Researcher: The target is an Hpt domain-containing protein from Butyrivibrio, possibly just one domain of it. Its sequence is: MTIDSLRAFGANVDEGLERCMGMEDFYIEMIELGISDERFEDLGTCLQEENLDGAFEAVHALKGVIGNLSLTPLYETINELTEHLRSRDKMDYKPLYDKLISQRKAIQDLG

The starting binder is a nanobody of 124 residues: QVQLQESGGGLVQAGGSLKLSCTASGLPFFFLRAGWFRQIARKKREFVASINGLSGSTNYLDSVKGRFIISRDDAKNTLYLQMNSLKPEDTAVYYCAATLDLDASRSESYYSYWGQGTQVTVSS

Backbone model:
Amino acid sequence: MTIDSLRAFGANVDEGLERCMGMEDFYIEMIELGISDERFEDLGTCLQEENLDGAFEAVHALKGVIGNLSLTPLYETINELTEHLRSRDKMDYKPLYDKLISQRKAIQDLG
Amino acid sequence: QVQLQESGGGLVQAGGSLKLSCTASGLPFFFLRAGWFRQIARKKREFVASINGLSGSTNYLDSVKGRFIISRDDAKNTLYLQMNSLKPEDTAVYYCAATLDLDASRSESYYSYWGQGTQVTVSS
Repeated sequence: MTIDSLRAFGANVDEGLERCMGMEDFYIEMIELGISDERFEDLGTCLQEENLDGAFEAVHALKGVIGNLSLTPLYETINELTEHLRSRDKMDYKPLYDKLISQRKAIQDLG
Repeated sequence: QVQLQESGGGLVQAGGSLKLSCTASGLPFFFLRAGWFRQIARKKREFVASINGLSGSTNYLDSVKGRFIISRDDAKNTLYLQMNSLKPEDTAVYYCAATLDLDASRSESYYSYWGQGTQVTVSS
């Protein structure tokens, strides 16, 4: 995982590095911690169980984590999930969840 | 590995003071929202206080506001909770907690990393 590969992925690395005081290795380490957050799995479990309250809590927590890391592609998918779950919309969440997990895997594979 | 370790708990008389410390490894508090939760018996952990690592803004449970002060020392990567005017109802296990979500709500479900807890007992 490099700053260049994160930029090519679509992360706002200039914003992320600024929050990390320009420390590239630290920013990468925080990304690795953030994408390892167990709420990615908790969200999936809640959606399978049709527990929309739990799903909203999980995705809303992820929104804060991913937003702080400036991982724009994940943030956009998370925000879409968050707004549907805020309203407790009756819909098939699997396409959006699968997209989110694919985006997470794409970052994990950079490293 | 991310580790949080609390210290400073103990037995104190009502009206007294204690200062809790939480040292982190693998996780710098300046990049996190960090705080304190407490657990009475086997209930859910109750929010006590938190601090946004970047902005420095603080948040307090209403019943502790004015008595407890959260702070940190970034050079030592240590979070503090100064507890003054302690009451018997402050008796609990106190947990240090942190998250990359700088705007985390007061719910324990928003915090990713937890210490093992330190007992605070306030006798009347």

Where does it sit?

Modeller: On a mostly helical surface. At one end, target F26, M30 and L33 form a hydrophobic patch. At the other, target D37, R39, D42, E57 and H60 offer polar groups, and G64, V65 and N68 lie between. All structures and binding outcomes here come from computation, not measurement. Numbering runs sequentially along each chain and follows no antibody scheme.

Researcher: What does S109Q do in the binder's CDR3?

Modeller: It scores level with the starting design, which remains the current lead. Glutamine keeps serine's backbone hydrogen bond to target R39 and adds a hydrogen bond to target E57. An exposed bond like this may only repay the cost of displacing water.

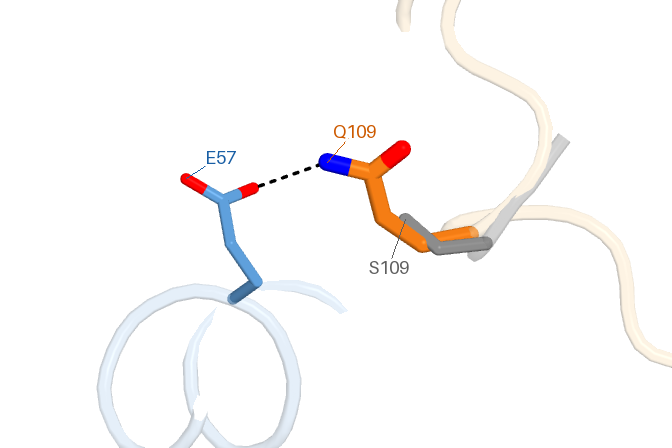
Binder mutation S109Q beside target E57, with the old side chain gray, the new one orange and the target residue blue. Dashes in these pictures mark polar contacts in a single prediction; only those that persist from model to model count as bonds in the text.

Researcher: And P28F in CDR1, together with D101Y in CDR3?

Modeller: That variant scores far below the current lead and is dropped. Binder P28 rests against target F26 and M30, and binder D101 against target G64 and V65. With both enlarged, the nanobody cannot be placed reliably, so its new contacts are unknown.

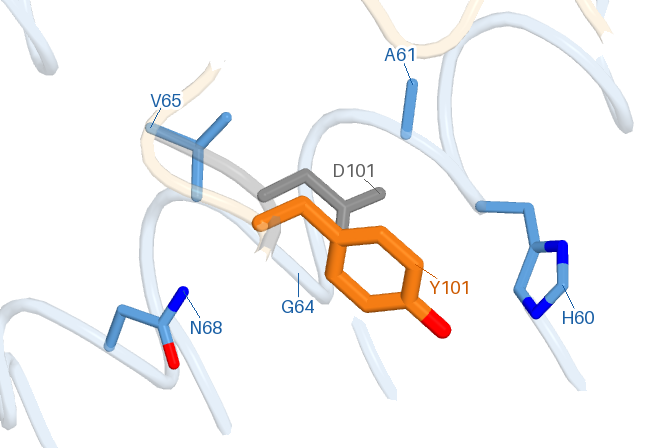
Binder mutation D101Y from the double variant, with target H60, A61, G64, V65 and N68.

Researcher: What about D101Y alone?

Modeller: The predicted effect is strongly negative, so this mutation suffices for a large loss and D101 stays. Again there is no dependable placement. Aspartate lies against the target helix at G64, where I infer there is too little room for a tyrosine ring.

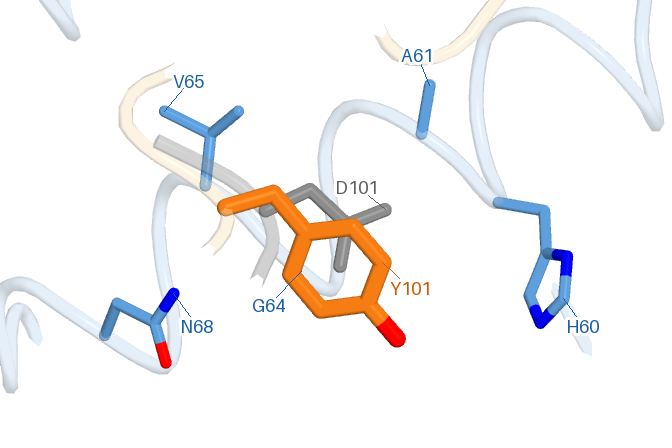
Binder mutation D101Y alone, with target H60, A61, G64, V65 and N68.

Researcher: How do Y110Q and Y111R fare in CDR3?

Modeller: They are predicted to weaken binding greatly, and neither is kept. Binder Y110 contacts target H60 and A61 and hydrogen-bonds to H60 and, through its backbone, R39. Binder Y111 only grazes R39. The variant's placement is uncertain. The new arginine might repel target R39, but the mutations aren't separated.

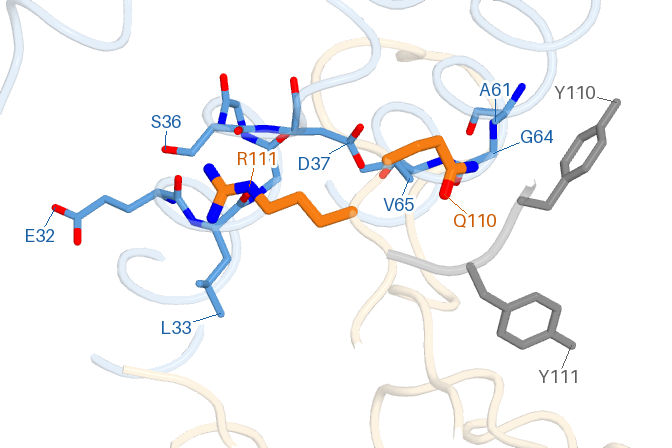
Binder mutations Y110Q and Y111R laid onto the earlier design's pose, with target residues including L33, D37, A61 and V65.

Researcher: Back at position 109, what does S109E give?

Modeller: It scores below the current lead, so serine stays. No reliable arrangement shows whether the backbone bond to target R39 survives. Since the similarly sized glutamine is tolerated, repulsion between glutamate and target E57 is a plausible cause.

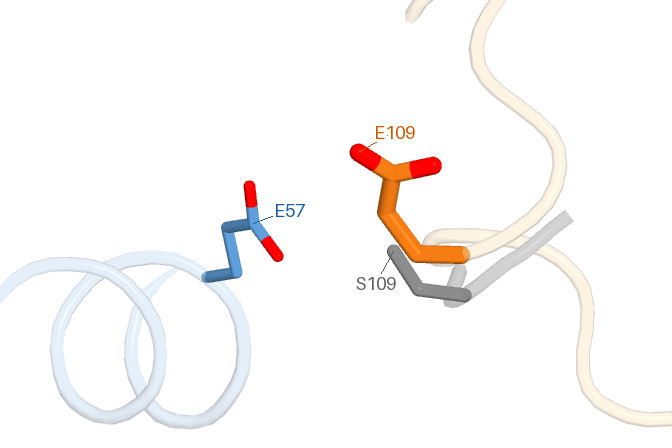
Binder mutation S109E beside target E57.

Researcher: And Y110L by itself?

Modeller: The predicted effect is neutral, and the current lead stands. Leucine keeps contact with target A61 but gives up the interactions with H60 and R39, which suggests those are dispensable here.

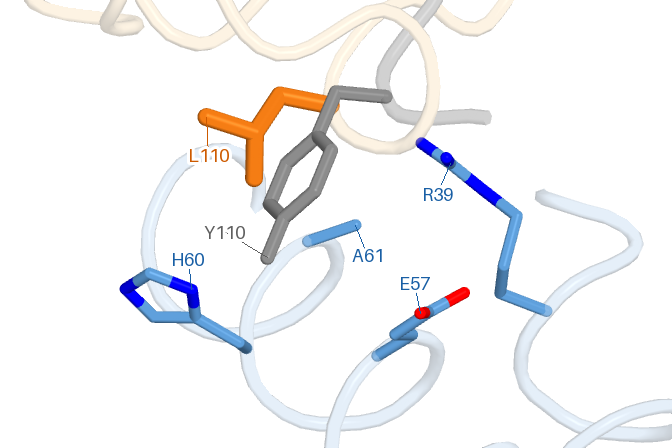
Binder mutation Y110L with target R39, E57, H60 and A61.

Researcher: What happens with S112N, further along CDR3?

Modeller: It scores far above the starting design and becomes the current lead. Like serine, asparagine hydrogen-bonds to target D37 and R39, but it also lies against R39. Elsewhere, binder L27 gains contact with target M30 and L33, and binder Y113 with L33, while binder P28 leaves M30. The longer amide may fit this polar spot better and settle the neighbouring loops.

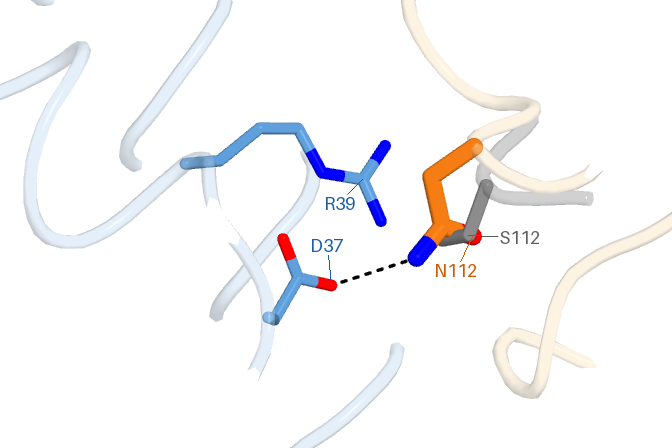
Binder mutation S112N with target D37 and R39.

Researcher: What about L54R in CDR2, combined with S109Y?

Modeller: The pair is predicted to strengthen binding, and both join the current lead. Binder Y109 keeps the backbone bond to target R39, spreads its ring over R39, E57 and A58, and hydrogen-bonds to D42. Binder R54 retains leucine's contact with target R19, despite their like charges, and hydrogen-bonds to target N68, which binder F31 now also engages. Binder N112 loses its bond to R39. Either mutation could account for the gain.

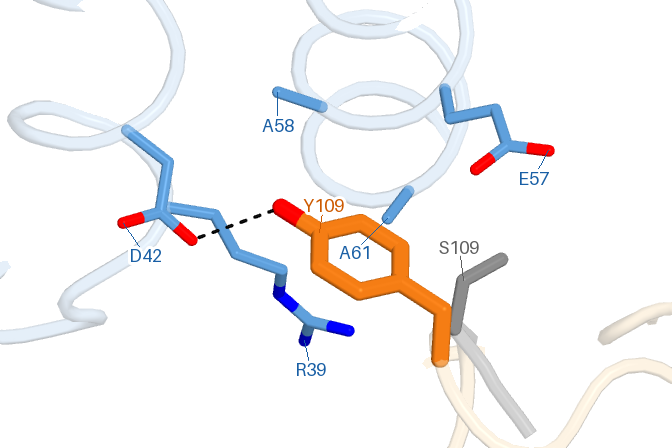
Binder mutation S109Y with target R39, D42, E57, A58 and A61.

Researcher: Suppose we make G26S in CDR1 and L100S in CDR3?

Modeller: That scores far below the current lead and is set aside. Binder L100 sits against target L33 and V65, with a backbone hydrogen bond to N68, whereas serine only skims the surface. Binder V2, F30 and F31 lose contacts too. Binder position 26 is peripheral either way, so I suspect the lost leucine, though replacing glycine could also strain CDR1.

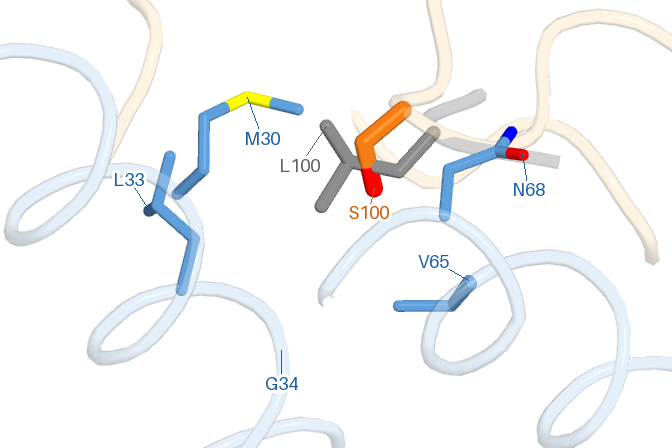
Binder mutation L100S with target M30, L33, G34, V65 and N68.

Researcher: What is the effect of Y113F in CDR3?

Modeller: Predicted binding is essentially unchanged, so tyrosine stays. In the current lead it only brushes target L33. Phenylalanine makes fuller contact there, apparently too little to matter.

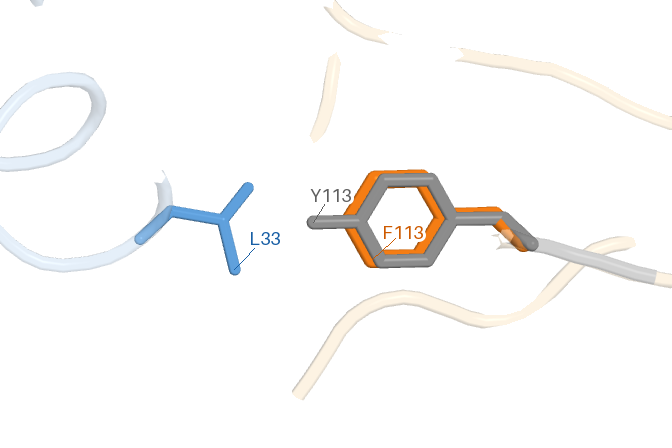
Binder mutation Y113F beside target L33.

Researcher: And L32F in CDR1?

Modeller: The predicted effect is positive, making this the current lead. Leucine has no consistent contact with the target, while phenylalanine reaches target M30 and L33, although binder L27 loses M30. The larger ring probably helps by covering more of the hydrophobic patch.

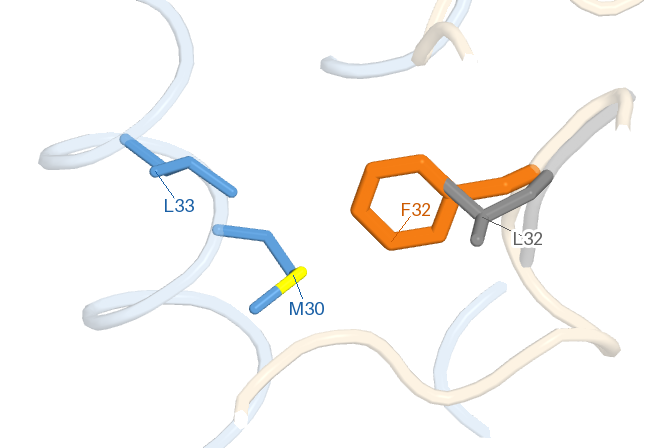
Binder mutation L32F with target M30 and L33.

Researcher: How does F32Y with Y110F compare?

Modeller: It scores below the current lead and isn't kept. Binder Y32 still meets target M30, but both it and binder Y113 lose target L33. Binder F110 stays against target H60 and A61 without tyrosine's hydrogen bonds to E57 and H60. Since position 110 tolerates leucine, a hydroxyl at the hydrophobic patch seems the likelier cause, though that isn't isolated.

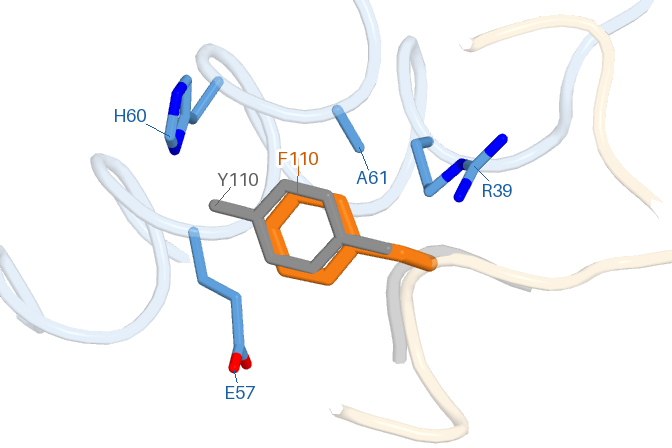
Binder mutation Y110F with target R39, E57, H60 and A61.

Researcher: What about T99S and Y109N, both in CDR3?

Modeller: They are predicted to weaken binding, so the current lead holds. Binder T99 has only glancing contact with target R39 and V65, and serine has none that persists. Binder N109 keeps the backbone bond to R39 and hydrogen-bonds to target E57, but loses tyrosine's bond to D42 and its packing against R39 and A58. That smaller footprint may explain the drop, with T99S possibly contributing.

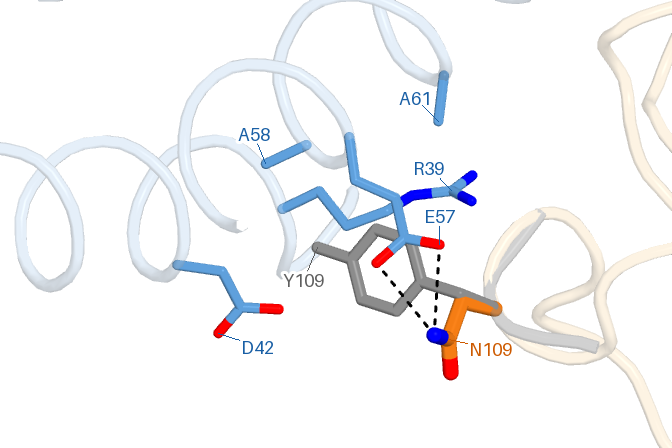
Binder mutation Y109N with target R39, D42, E57, A58 and A61.

Researcher: What does L100P do?

Modeller: Its predicted effect is strongly negative, and leucine stays. Proline still touches target V65, but the backbone hydrogen bond to target N68 disappears. Binder V2, F30 and F31 also lose target L33, F26 and R19, respectively. Proline lacks an amide hydrogen and restricts the backbone, so it may reshape the loop and shift the wider interface.

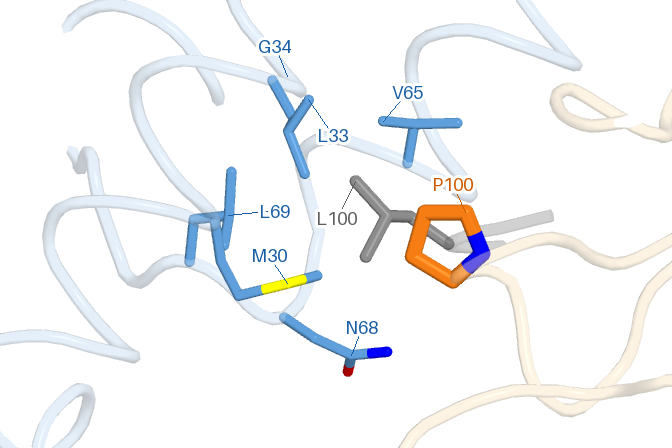
Binder mutation L100P with target M30, L33, G34, V65, N68 and L69.

Researcher: And introducing a charge with Y110K?

Modeller: It scores about even with the current lead and isn't adopted. Lysine preserves the backbone bond to target R39, a hydrogen bond to H60 and contact with A61. Tyrosine's bond to target E57 is lost, and no salt bridge appears in its place.

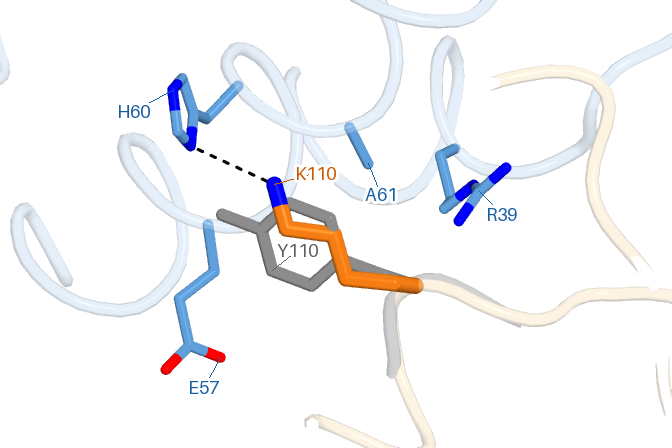
Binder mutation Y110K with target R39, E57, H60 and A61.

Researcher: What of the reversion R54L, along with L102I in CDR3?

Modeller: This variant scores below the current lead, and neither mutation carries forward. Leucine at 54 makes only faint contact with target R19 and N68, losing arginine's hydrogen bond to N68. Binder F31 loses its backbone bond there too. Isoleucine at 102 touches N68 as leucine does, so the lost bonds seem the likelier cause, though L102I may share responsibility.

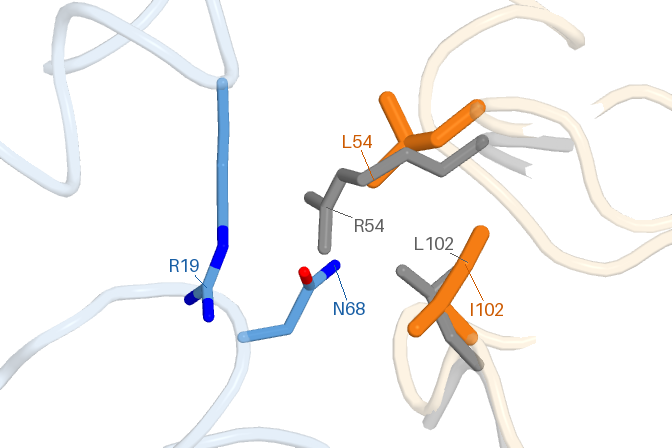
Binder mutations R54L and L102I with target R19 and N68.

Researcher: How does Y110M fare?

Modeller: The predicted effect is negligible, so tyrosine remains. Methionine keeps the backbone bond to target R39 and lies against E57 and A61, without tyrosine's side-chain hydrogen bonds. Those again appear to add little.

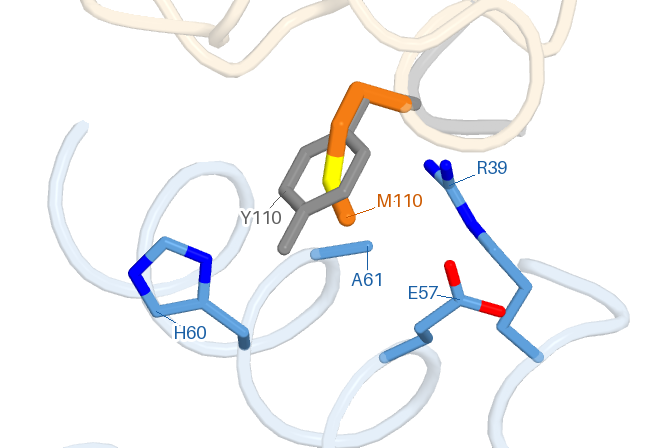
Binder mutation Y110M with target R39, E57, H60 and A61.

Researcher: Which design is best overall?

Modeller: The one carrying L32F, L54R, S109Y and S112N. It scores far above the start, and its interface is predicted with confidence. Its sequence is: QVQLQESGGGLVQAGGSLKLSCTASGLPFFFFRAGWFRQIARKKREFVASINGRSGSTNYLDSVKGRFIISRDDAKNTLYLQMNSLKPEDTAVYYCAATLDLDASRSEYYYNYWGQGTQVTVSS

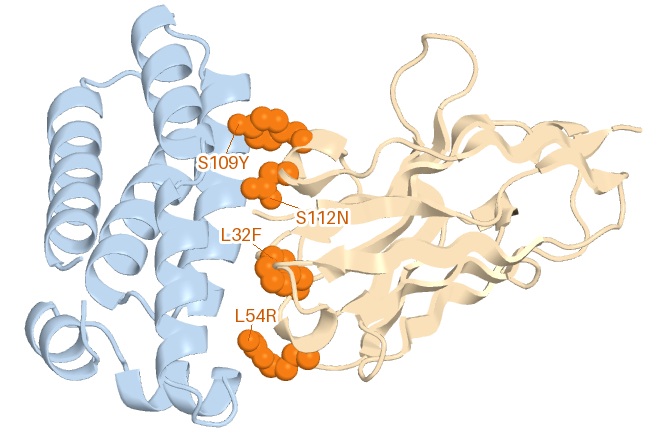
The whole final complex, with the target pale blue, the binder pale orange and the side chains that differ from the start as orange spheres.

Researcher: So what does this target want from a binder?

Modeller: The predictions favor hydrophobic cover over target F26, M30 and L33, supplied largely by binder F30, F31 and F32. At target D37 and R39, they favor asparagine over serine at binder position 112. F32 and N112 have the clearest support, since each helps as a single mutation. Binder Y109, reaching target D42, and binder R54, bonding to target N68, are also favored, though only on evidence from paired mutations.

In the middle of the site, the predictions favor keeping binder L100, with its hydrophobic side chain at target V65 and its backbone bond to N68, and the compact D101 against target G64. Binder position 110 is permissive: tyrosine, leucine, lysine and methionine all reach target A61 and serve about equally.

The binder changes to avoid are a bulky tyrosine at 101, proline at 100 and an acidic glutamate at 109. Less certainly, the predictions also disfavor serine at 100, a ring hydroxyl at 32 and arginine at 111.